Client: My target is a YkuS family protein from Bacillota: MNKKIAIEDTLGNVRNFLVNQGYQVSNLSQTKNNLDQYDAVIVSGQDDNFMGIRDTVTKTPVINASGRSPVDIYDQLKNTLE
The starting design is a 67-residue minibinder: SNNIEYKSDEYLYFQLFVLIILIAKGEDPDAVEEAEEIFDELEKRGADSEKIEMLRTLYRKVLKRLQ

Folding the sequences together gives this model.
């Protein structure tokens, strides 16, 4: 699994889980100038306005982690990136 | 400054989206200045006004919440 993931800086438990599954994971604050290198972005705490426009402003998958376990996020990531 | 004039419209929309998230989370002290530069570039080059306005609406809401 050679996918690169950008994740919000405060989601350390999700980050650690995804690293253990073989993803290359970077903090979102450190990726803002090379976003084209990332296969998905994981965010949390964003309201419906953020999620409602994500597909309009990017083709990159943007996954909402709010209220979800690391396993659930991993399952969605696999299904999204195949 | 910075190479934003060489980036595609699509890259800049996504970069703005990410910068607005970072502003909302307080995770990048330079993100407001960077966002303003990208908005100015997109407007100067005549990029998609609907996408710009969607991003500006989100940006204004985030800035208002921080005050």
């Amino acid at each position: 699994m050679n996918k690169k993931i950008a994740i919000e800086d405060t989601l350390g438990n999700v980050r650690n889980f995804l690293v253990n599954q073989g993803y290359q994971v970077s903090n979102l604050s450190q990726t803002k100038n090379n976003l084209d290198q990332y296969d998905a972005v994981i965010v949390s705490g964003q309201d419906d306005n953020f999620m409602g426009i994500r597909d309009t402003v990017t083709k990159t998958p943007v996954i909402n982690a709010s209220g979800r376990s690391p396993v659930d996020i991993y399952d969605q990531l696999k299904n999204t990136l195949e | 400054s910075n190479n934003i004039e060489y980036k595609s419209d699509e890259y800049l929309y996504f970069q703005l989206f990410v910068l607005i998230i970072l502003i909302a989370k307080g995770e990048d002290p330079d993100a407001v200045e960077e966002a303003e530069e990208i908005f100015d570039e997109l407007e100067k080059r005549g990029a998609d006004s609907e996408k710009i306005e969607m991003l500006r609406t989100l940006y204004r809401k985030v800035l208002k919440r921080l005050q």
How does it sit?

Consultant: The structures and outcomes here are unverified predictions, computed rather than measured. The binder's first helix lays Phe14, Phe17, Val18 and Ile21 across a largely hydrophobic surface. The following loop and second helix form salt bridges with target Lys32, while the third helix covers target Phe50, Ile53 and Val57. I'll label the target's residues at each step; all others are the binder's.

Client: Consider Tyr13Trp+Phe14Met. Tyr13 touches target Val57; Phe14 rests against target Leu35, Val41, Thr58 and Thr60. Does this raise, lower or preserve predicted binding?

Consultant: It lowers predicted binding. Trp13 keeps its contact, but Met14 loses target Leu35, perhaps filling that hollow less well than a ring.

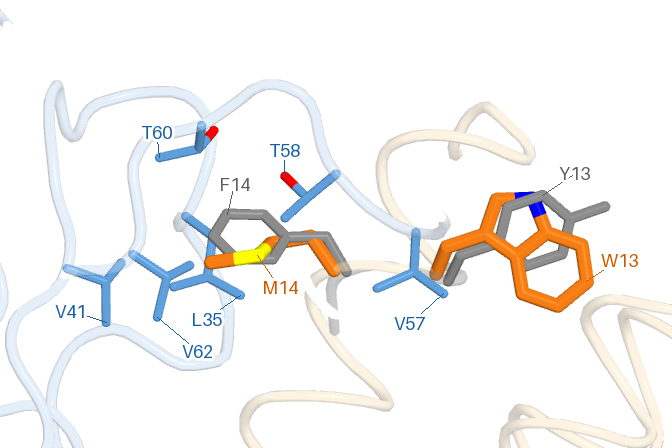
Tyr13Trp+Phe14Met near target Leu35, Val41 and Val57, with old side chains gray, new ones orange and target residues blue. In every panel, a dashed line is a polar contact in that particular model; a bond that most other predictions lack is treated as absent in the text.

Client: Phe17 spans target Phe50, Ile53, Arg54, Val57 and Val62; Ile20 meets target Phe50. Might Phe17Ile+Ile20Met be expected to bind more poorly?

Consultant: Yes, much poorer binding is expected. Ile17 misses target Ile53 and Val62, and Met20 only grazes target Phe50, probably leaving the interface underfilled.

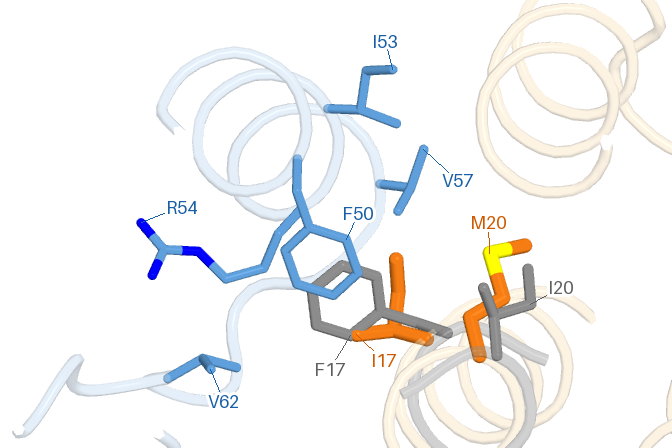
Phe17Ile+Ile20Met beside target Phe50, Ile53 and Val62.

Client: How does computed binding shift with Phe14Tyr+Leu22Gln+Asp28Thr? Phe14 occupies its hollow, Leu22 touches target Leu28, Ser29 and Lys32, and Asp28 pairs with that lysine.

Consultant: The prediction shifts sharply downward. Tyr14 trades target Thr58 for target Val62, Gln22 retains only target Leu28, and Thr28 loses the salt bridge. Added polarity at hydrophobic contacts may contribute.

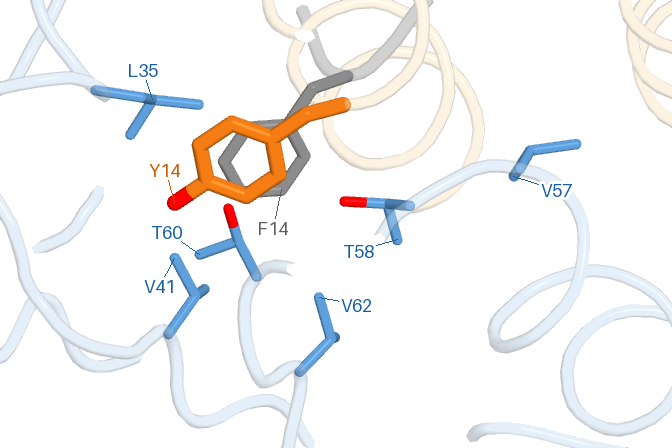
Phe14Tyr among target Leu35, Val41, Thr58 and Val62.

Client: Is Ile20Met+Leu22Glu likely to strengthen binding? Ile20 leans on target Phe50, and Leu22 on the patch around target Leu28.

Consultant: No, it is predicted to weaken it. Met20 keeps its contact, but Glu22 hardly reaches target Leu28 and Ser29. A carboxylate is probably a poor partner for leucine.

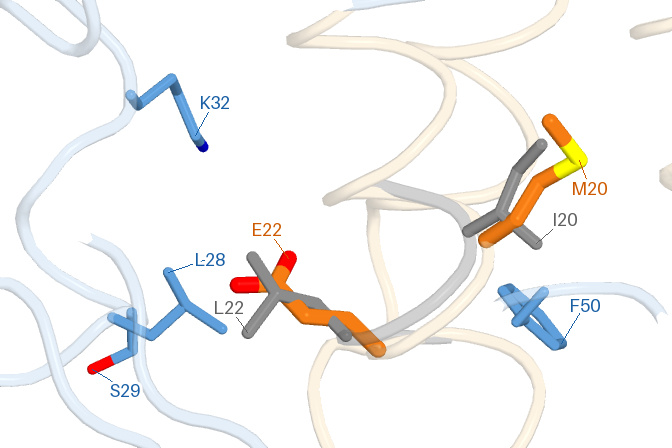
Ile20Met+Leu22Glu with target Leu28, Ser29 and Phe50.

Client: Tell me whether Val18Thr+Leu22Asn+Val62Ile is predicted to bind better or worse than the working design, still our starting sequence. Val18 touches target Leu28 and Leu35, Leu22 shares the former, and Val62 meets target Phe50.

Consultant: Far worse, as modelled. Thr18 loses target Leu35 and Asn22 makes little contact, though Ile62 still meets target Phe50. The two polar replacements probably erode hydrophobic packing.

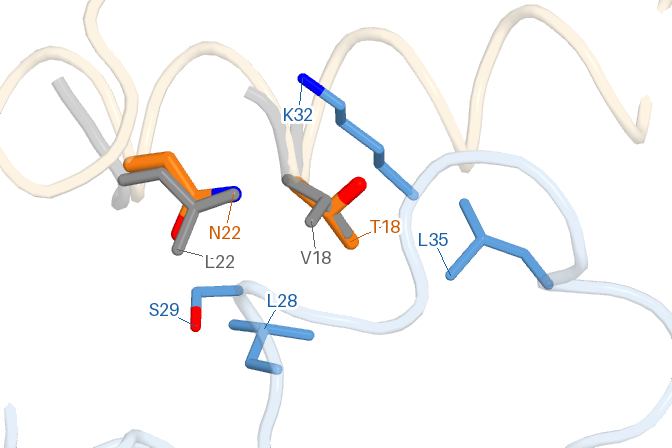
Val18Thr+Leu22Asn near target Leu28, Ser29 and Leu35.

Client: Consider Phe14Tyr+Ile20Tyr+Glu27Asp. Phe14 sits by target Val41, Ile20 by target Phe50, and Glu27 by the similarly charged target Asp9. What happens to binding?

Consultant: It is predicted to fall steeply. Tyr14 keeps its neighbors, Tyr20 adds a hydrogen bond to target Asp47, and Asp27 remains near the like charge. Those contacts don't explain the drop; burying Tyr14's hydroxyl might.

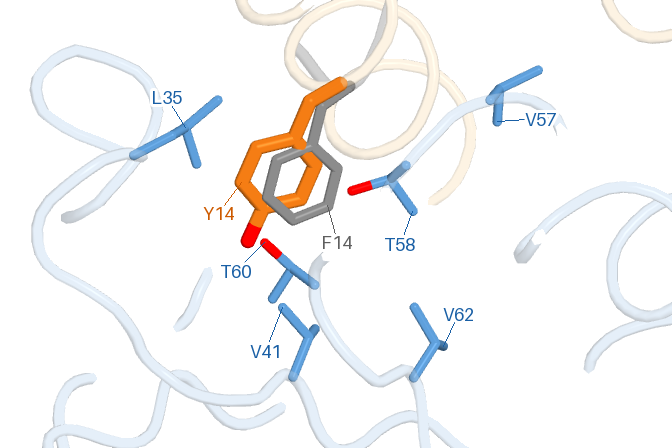
Phe14Tyr surrounded by target Leu35, Val41, Thr58 and Thr60.

Client: On the third helix, Leu55 touches target Val57, and Leu58 target Asn49 and Phe50. Might Leu55Arg+Leu58Ile be expected to bind more poorly?

Consultant: Yes, poorer binding is expected. Both now touch target Ile53, and Arg55 hydrogen-bonds to target Thr56, but their contacts with target Val57 and Asn49 disappear. The leucines seem to fit better.

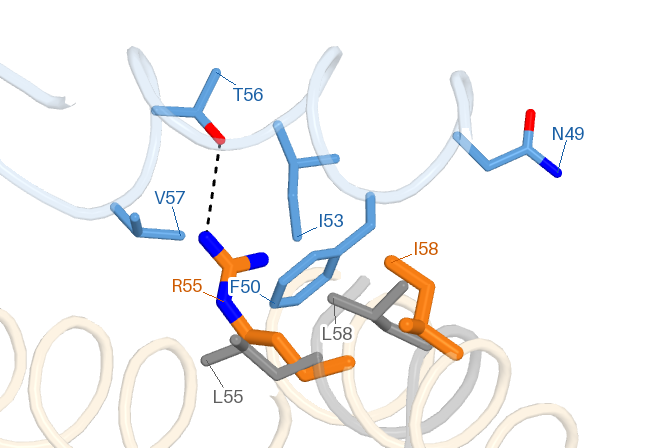
Leu55Arg+Leu58Ile alongside target Phe50, Ile53, Thr56 and Val57.

Client: Could you tell me how modelled binding shifts with Phe14Ala+Glu27His? It replaces the ring against target Val41 and the acid beside target Asp9.

Consultant: Far downward, in the prediction. Ala14 only skims the hollow, and His27 has no lasting contact. Removing charge repulsion apparently cannot offset losing the ring.

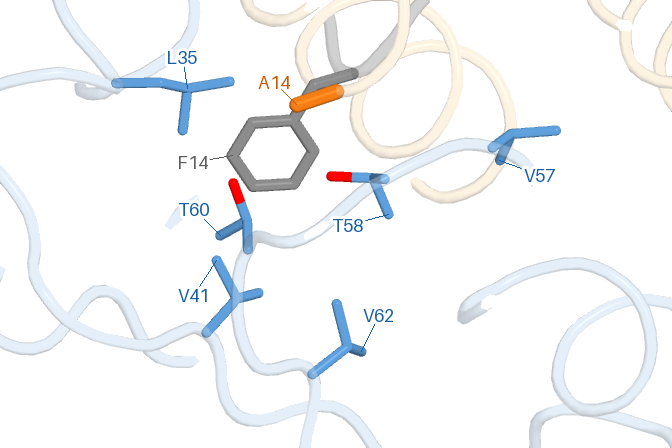
Phe14Ala facing target Leu35, Val41 and Thr60.

Client: Is Phe14Val+Glu27Gln+Lys61Pro likely to strengthen binding? This step changes those same two residues plus Lys61, which brushes target Asn49.

Consultant: No, much weaker binding is expected. Gln27 hydrogen-bonds to target Glu8, but Val14 loses target Leu35 and Val41, probably being too short. Pro61 makes no stable contact and may disrupt the third helix.

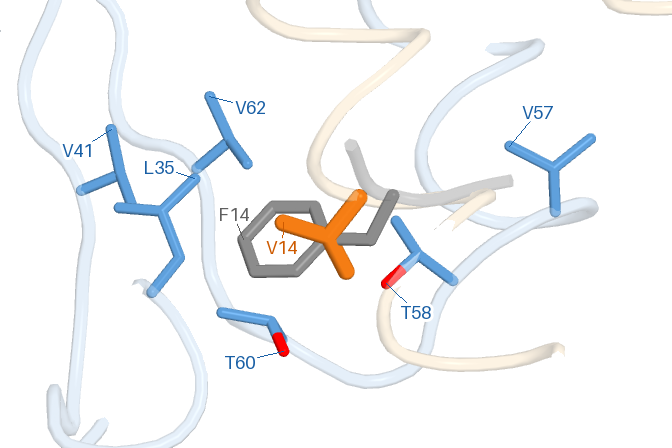
Phe14Val with target Leu35, Val41, Thr58 and Thr60.

Client: Met54 touches target Ile53 and Thr56, and Val62 target Phe50. Tell me whether Met54Phe+Val62Phe is expected to bind better or worse than the working design.

Consultant: Worse, by prediction. Phe54 keeps only target Ile53, Phe62 stays on target Phe50, and Leu58 loses target Asn49. The rings may crowd this edge.

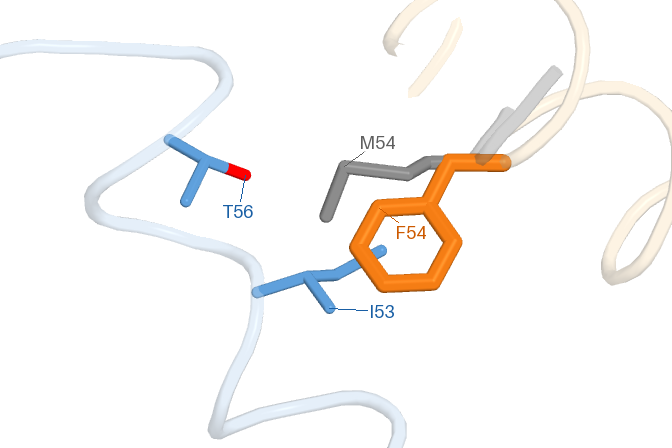
Met54Phe beside target Ile53 and Thr56.

Client: Consider Asn2Pro+Gln15Val. Asn2 has no lasting target contact; Gln15 touches target Leu35 and hydrogen-bonds to target Asn33 and the backbone of target Lys32. Does predicted binding rise, fall or hold?

Consultant: Predicted binding rises, making this the working design. Val15 gives up the hydrogen bonds but keeps target Leu35, which Tyr11 now touches too. A compact hydrophobic residue may suit that spot, though Pro2 could contribute without contacting the target.

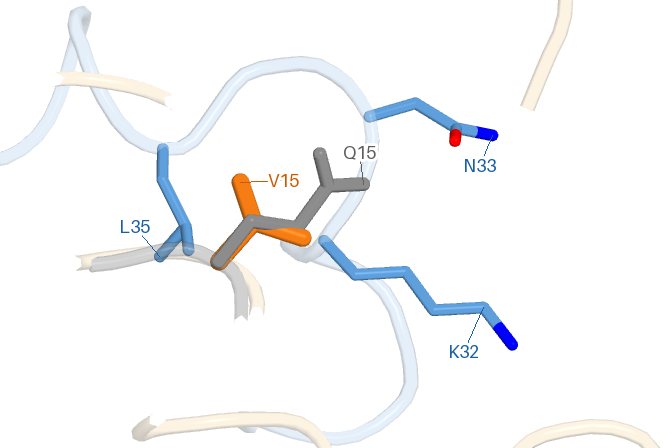
Gln15Val near target Lys32, Asn33 and Leu35.

Client: Might Glu27His+Asp28Asn be expected to bind more poorly? In the loop, Glu27 lies against target Asp9, and Asp28 pairs with target Lys32.

Consultant: No, similar binding is expected, so the working design stays. His27 has no persistent partner, and Asn28 just brushes target Asn33. Losing a repulsion and an attraction together may cancel out.

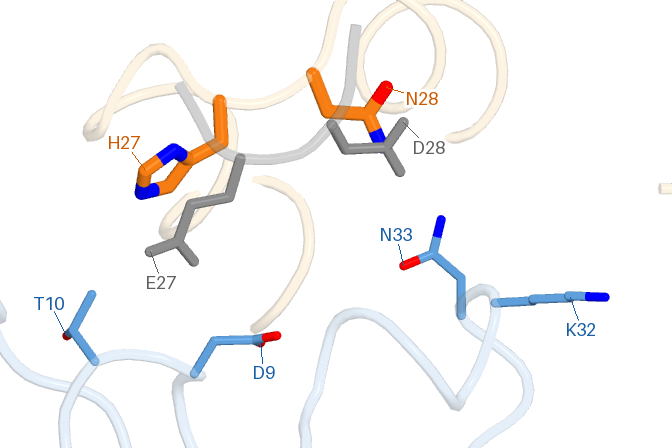
Glu27His+Asp28Asn with target Asp9, Lys32 and Asn33.

Client: How does predicted binding shift, if at all, with Phe17Leu+Ile20Arg? Both existing residues touch target Phe50, with Phe17 extending to target Ile53 and Val62.

Consultant: Computed binding shifts far downward. Leu17 loses those last two contacts, while Arg20 keeps target Phe50 and hydrogen-bonds to target Gln46. That bond probably cannot compensate for a smaller residue at position 17.

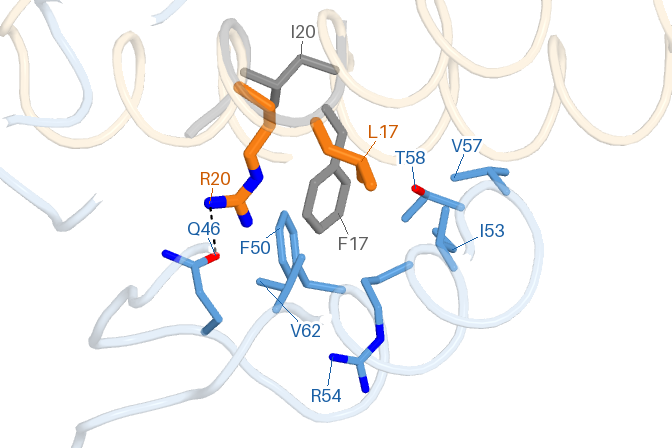
Phe17Leu+Ile20Arg among target Gln46, Phe50, Ile53 and Val62.

Client: Is Phe17Trp+Ile21Tyr+Glu27Leu likely to strengthen binding? Phe17 fills that same site, Ile21 touches target Val43, Gln46 and Phe50, and Glu27 adjoins target Asp9.

Consultant: Yes, stronger binding is predicted, and all three changes join the working design. Trp17 retains most of the packing and hydrogen-bonds to the backbone of target Phe50. Tyr21 hydrogen-bonds to target Glu8 and Ser44, and Leu27 touches target Asp9 without charge repulsion. Rings that both pack and hydrogen-bond plausibly help, but no change is isolated.

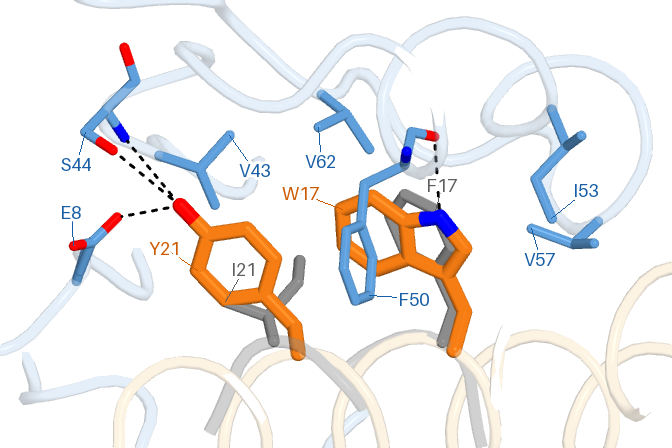
Phe17Trp+Ile21Tyr with target Glu8, Val43, Ser44 and Phe50.

Client: Tell me whether Tyr13Phe+Leu19Thr+Phe39Leu is expected to bind better or worse than that. Tyr13 touches target Val57, Leu19 target Lys32, and Phe39 has no steady target partner.

Consultant: Neither; predicted binding is about equal, so these aren't kept. Phe13 and Thr19 only graze their partners, and Leu39 gains none. These contacts appear peripheral.

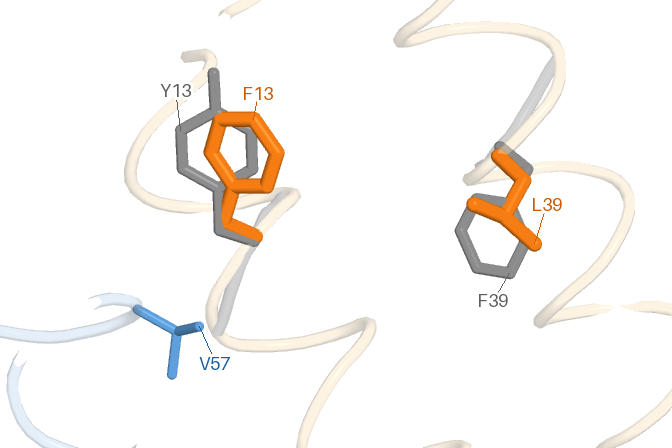
Tyr13Phe+Phe39Leu, shown with target Val57.

Client: Consider Asn3Leu+Tyr13Phe. Asn3 makes no regular target contact, while Tyr13 meets target Val57. Does this raise, lower or preserve predicted binding?

Consultant: It preserves modelled binding, and the working design stands. Leu3 remains unengaged and Phe13 again loosens its contact, suggesting Tyr13's hydroxyl matters little.

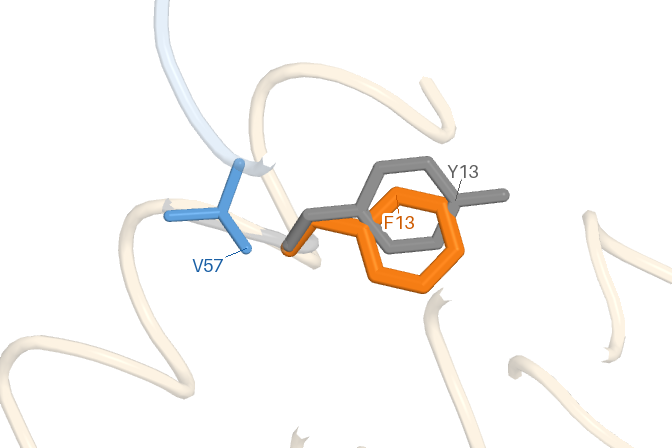
Tyr13Phe next to target Val57.

Client: Might Leu22Ile+Leu58Asp be expected to bind more poorly? Leu22 currently rests on target Leu28 and Ser29, and Leu58 on target Asn49 and Phe50.

Consultant: Yes, far poorer binding is expected. Ile22 adds target Lys32, while Asp58 retains only target Phe50. A charge against that ring is a plausible cost, though isoleucine's branching could also matter.

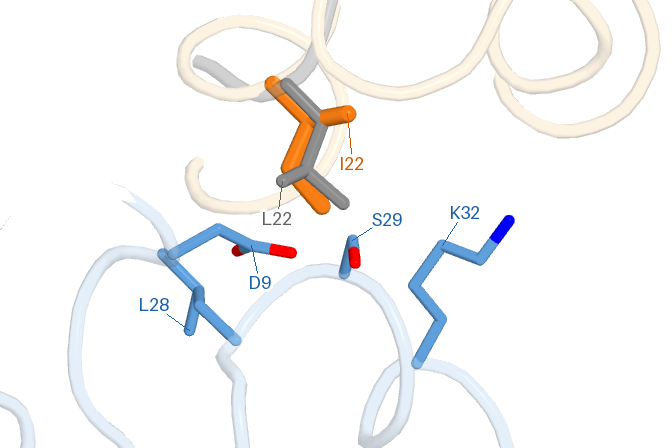
Leu22Ile beside target Leu28, Ser29 and Lys32.

Client: How does predicted binding shift with Leu22Phe+Leu58Tyr+Lys61Glu? It replaces the same leucines, plus Lys61 with its glancing contact to target Asn49.

Consultant: Steeply downward, as computed. Phe22 adds target Lys32, Tyr58 trades target Asn49 for target Ile53, and Glu61 has no stable contact. Lys25 also loses its salt bridge to target Glu8, so the larger rings may unsettle their surroundings.

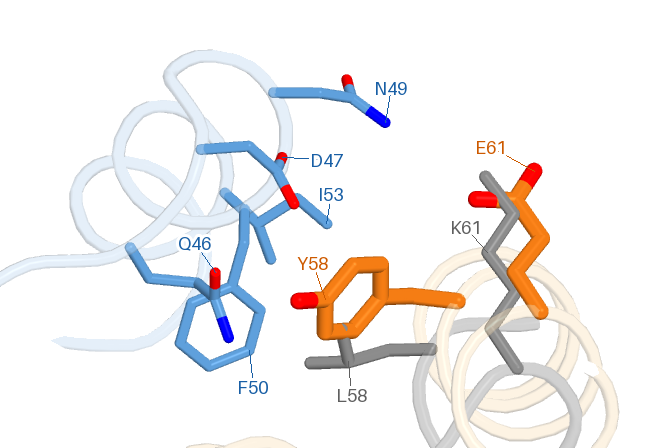
Leu58Tyr+Lys61Glu near target Asp47, Asn49, Phe50 and Ile53.

Client: Is Trp17Val+Val18Tyr+Leu27Tyr likely to strengthen binding? Trp17 engages target Phe50 and its neighbors, Val18 target Leu28 and Leu35, and Leu27 target Asp9.

Consultant: No, it is predicted to weaken it greatly. The binder cannot be placed reliably, so its contacts are unknown. Emptying position 17 while crowding position 18 is one possible cause.

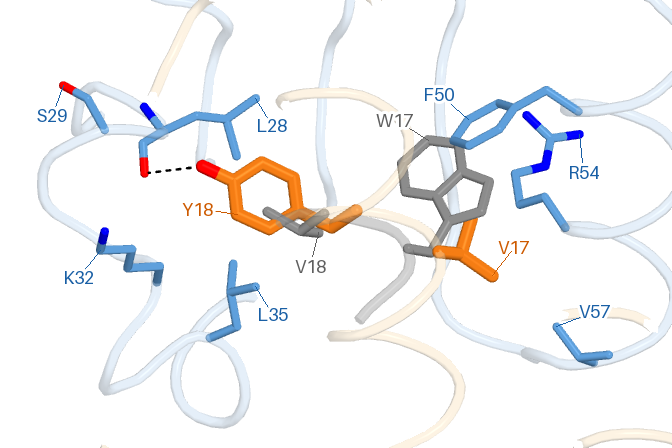
Trp17Val+Val18Tyr with target Leu28, Leu35, Phe50 and Val57.

Client: Which design comes out best overall?

Consultant: The one carrying Asn2Pro+Gln15Val+Phe17Trp+Ile21Tyr+Glu27Leu, with a confidently modelled interface and better predicted binding than the start: SPNIEYKSDEYLYFVLWVLIYLIAKGLDPDAVEEAEEIFDELEKRGADSEKIEMLRTLYRKVLKRLQ

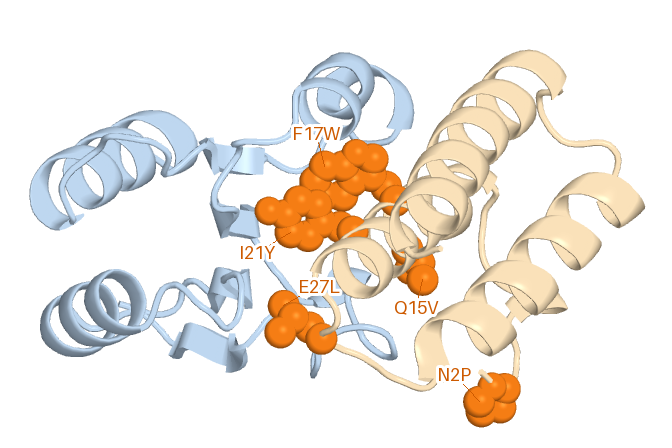
The whole final complex, with the target pale blue, the binder pale orange and side chains that differ from the start as orange spheres.

Client: What does this target want from a binder?

Consultant: The predictions favor a first helix anchored by aromatic residues: phenylalanine at 14 against target Leu35 and Val41, tryptophan at 17 bonding to target Phe50's backbone, and tyrosine at 21 reaching target Glu8 and Ser44. Around them, they favor modest hydrophobic side chains, with valine at 15, 18 and 62 and leucine at 22, 27, 55 and 58. Salt bridges to target Glu8, Lys32 and Asp47 line the rim.

Because changes come in groups, individual preferences remain inferences. Still, the predictions argue against shrinking 14 or 17, adding a hydroxyl at 14, putting polar residues at 18, 22 or 58, or introducing bulky rings or proline into the third helix. An extra hydrogen bond seems useful only when the hydrophobic fit survives.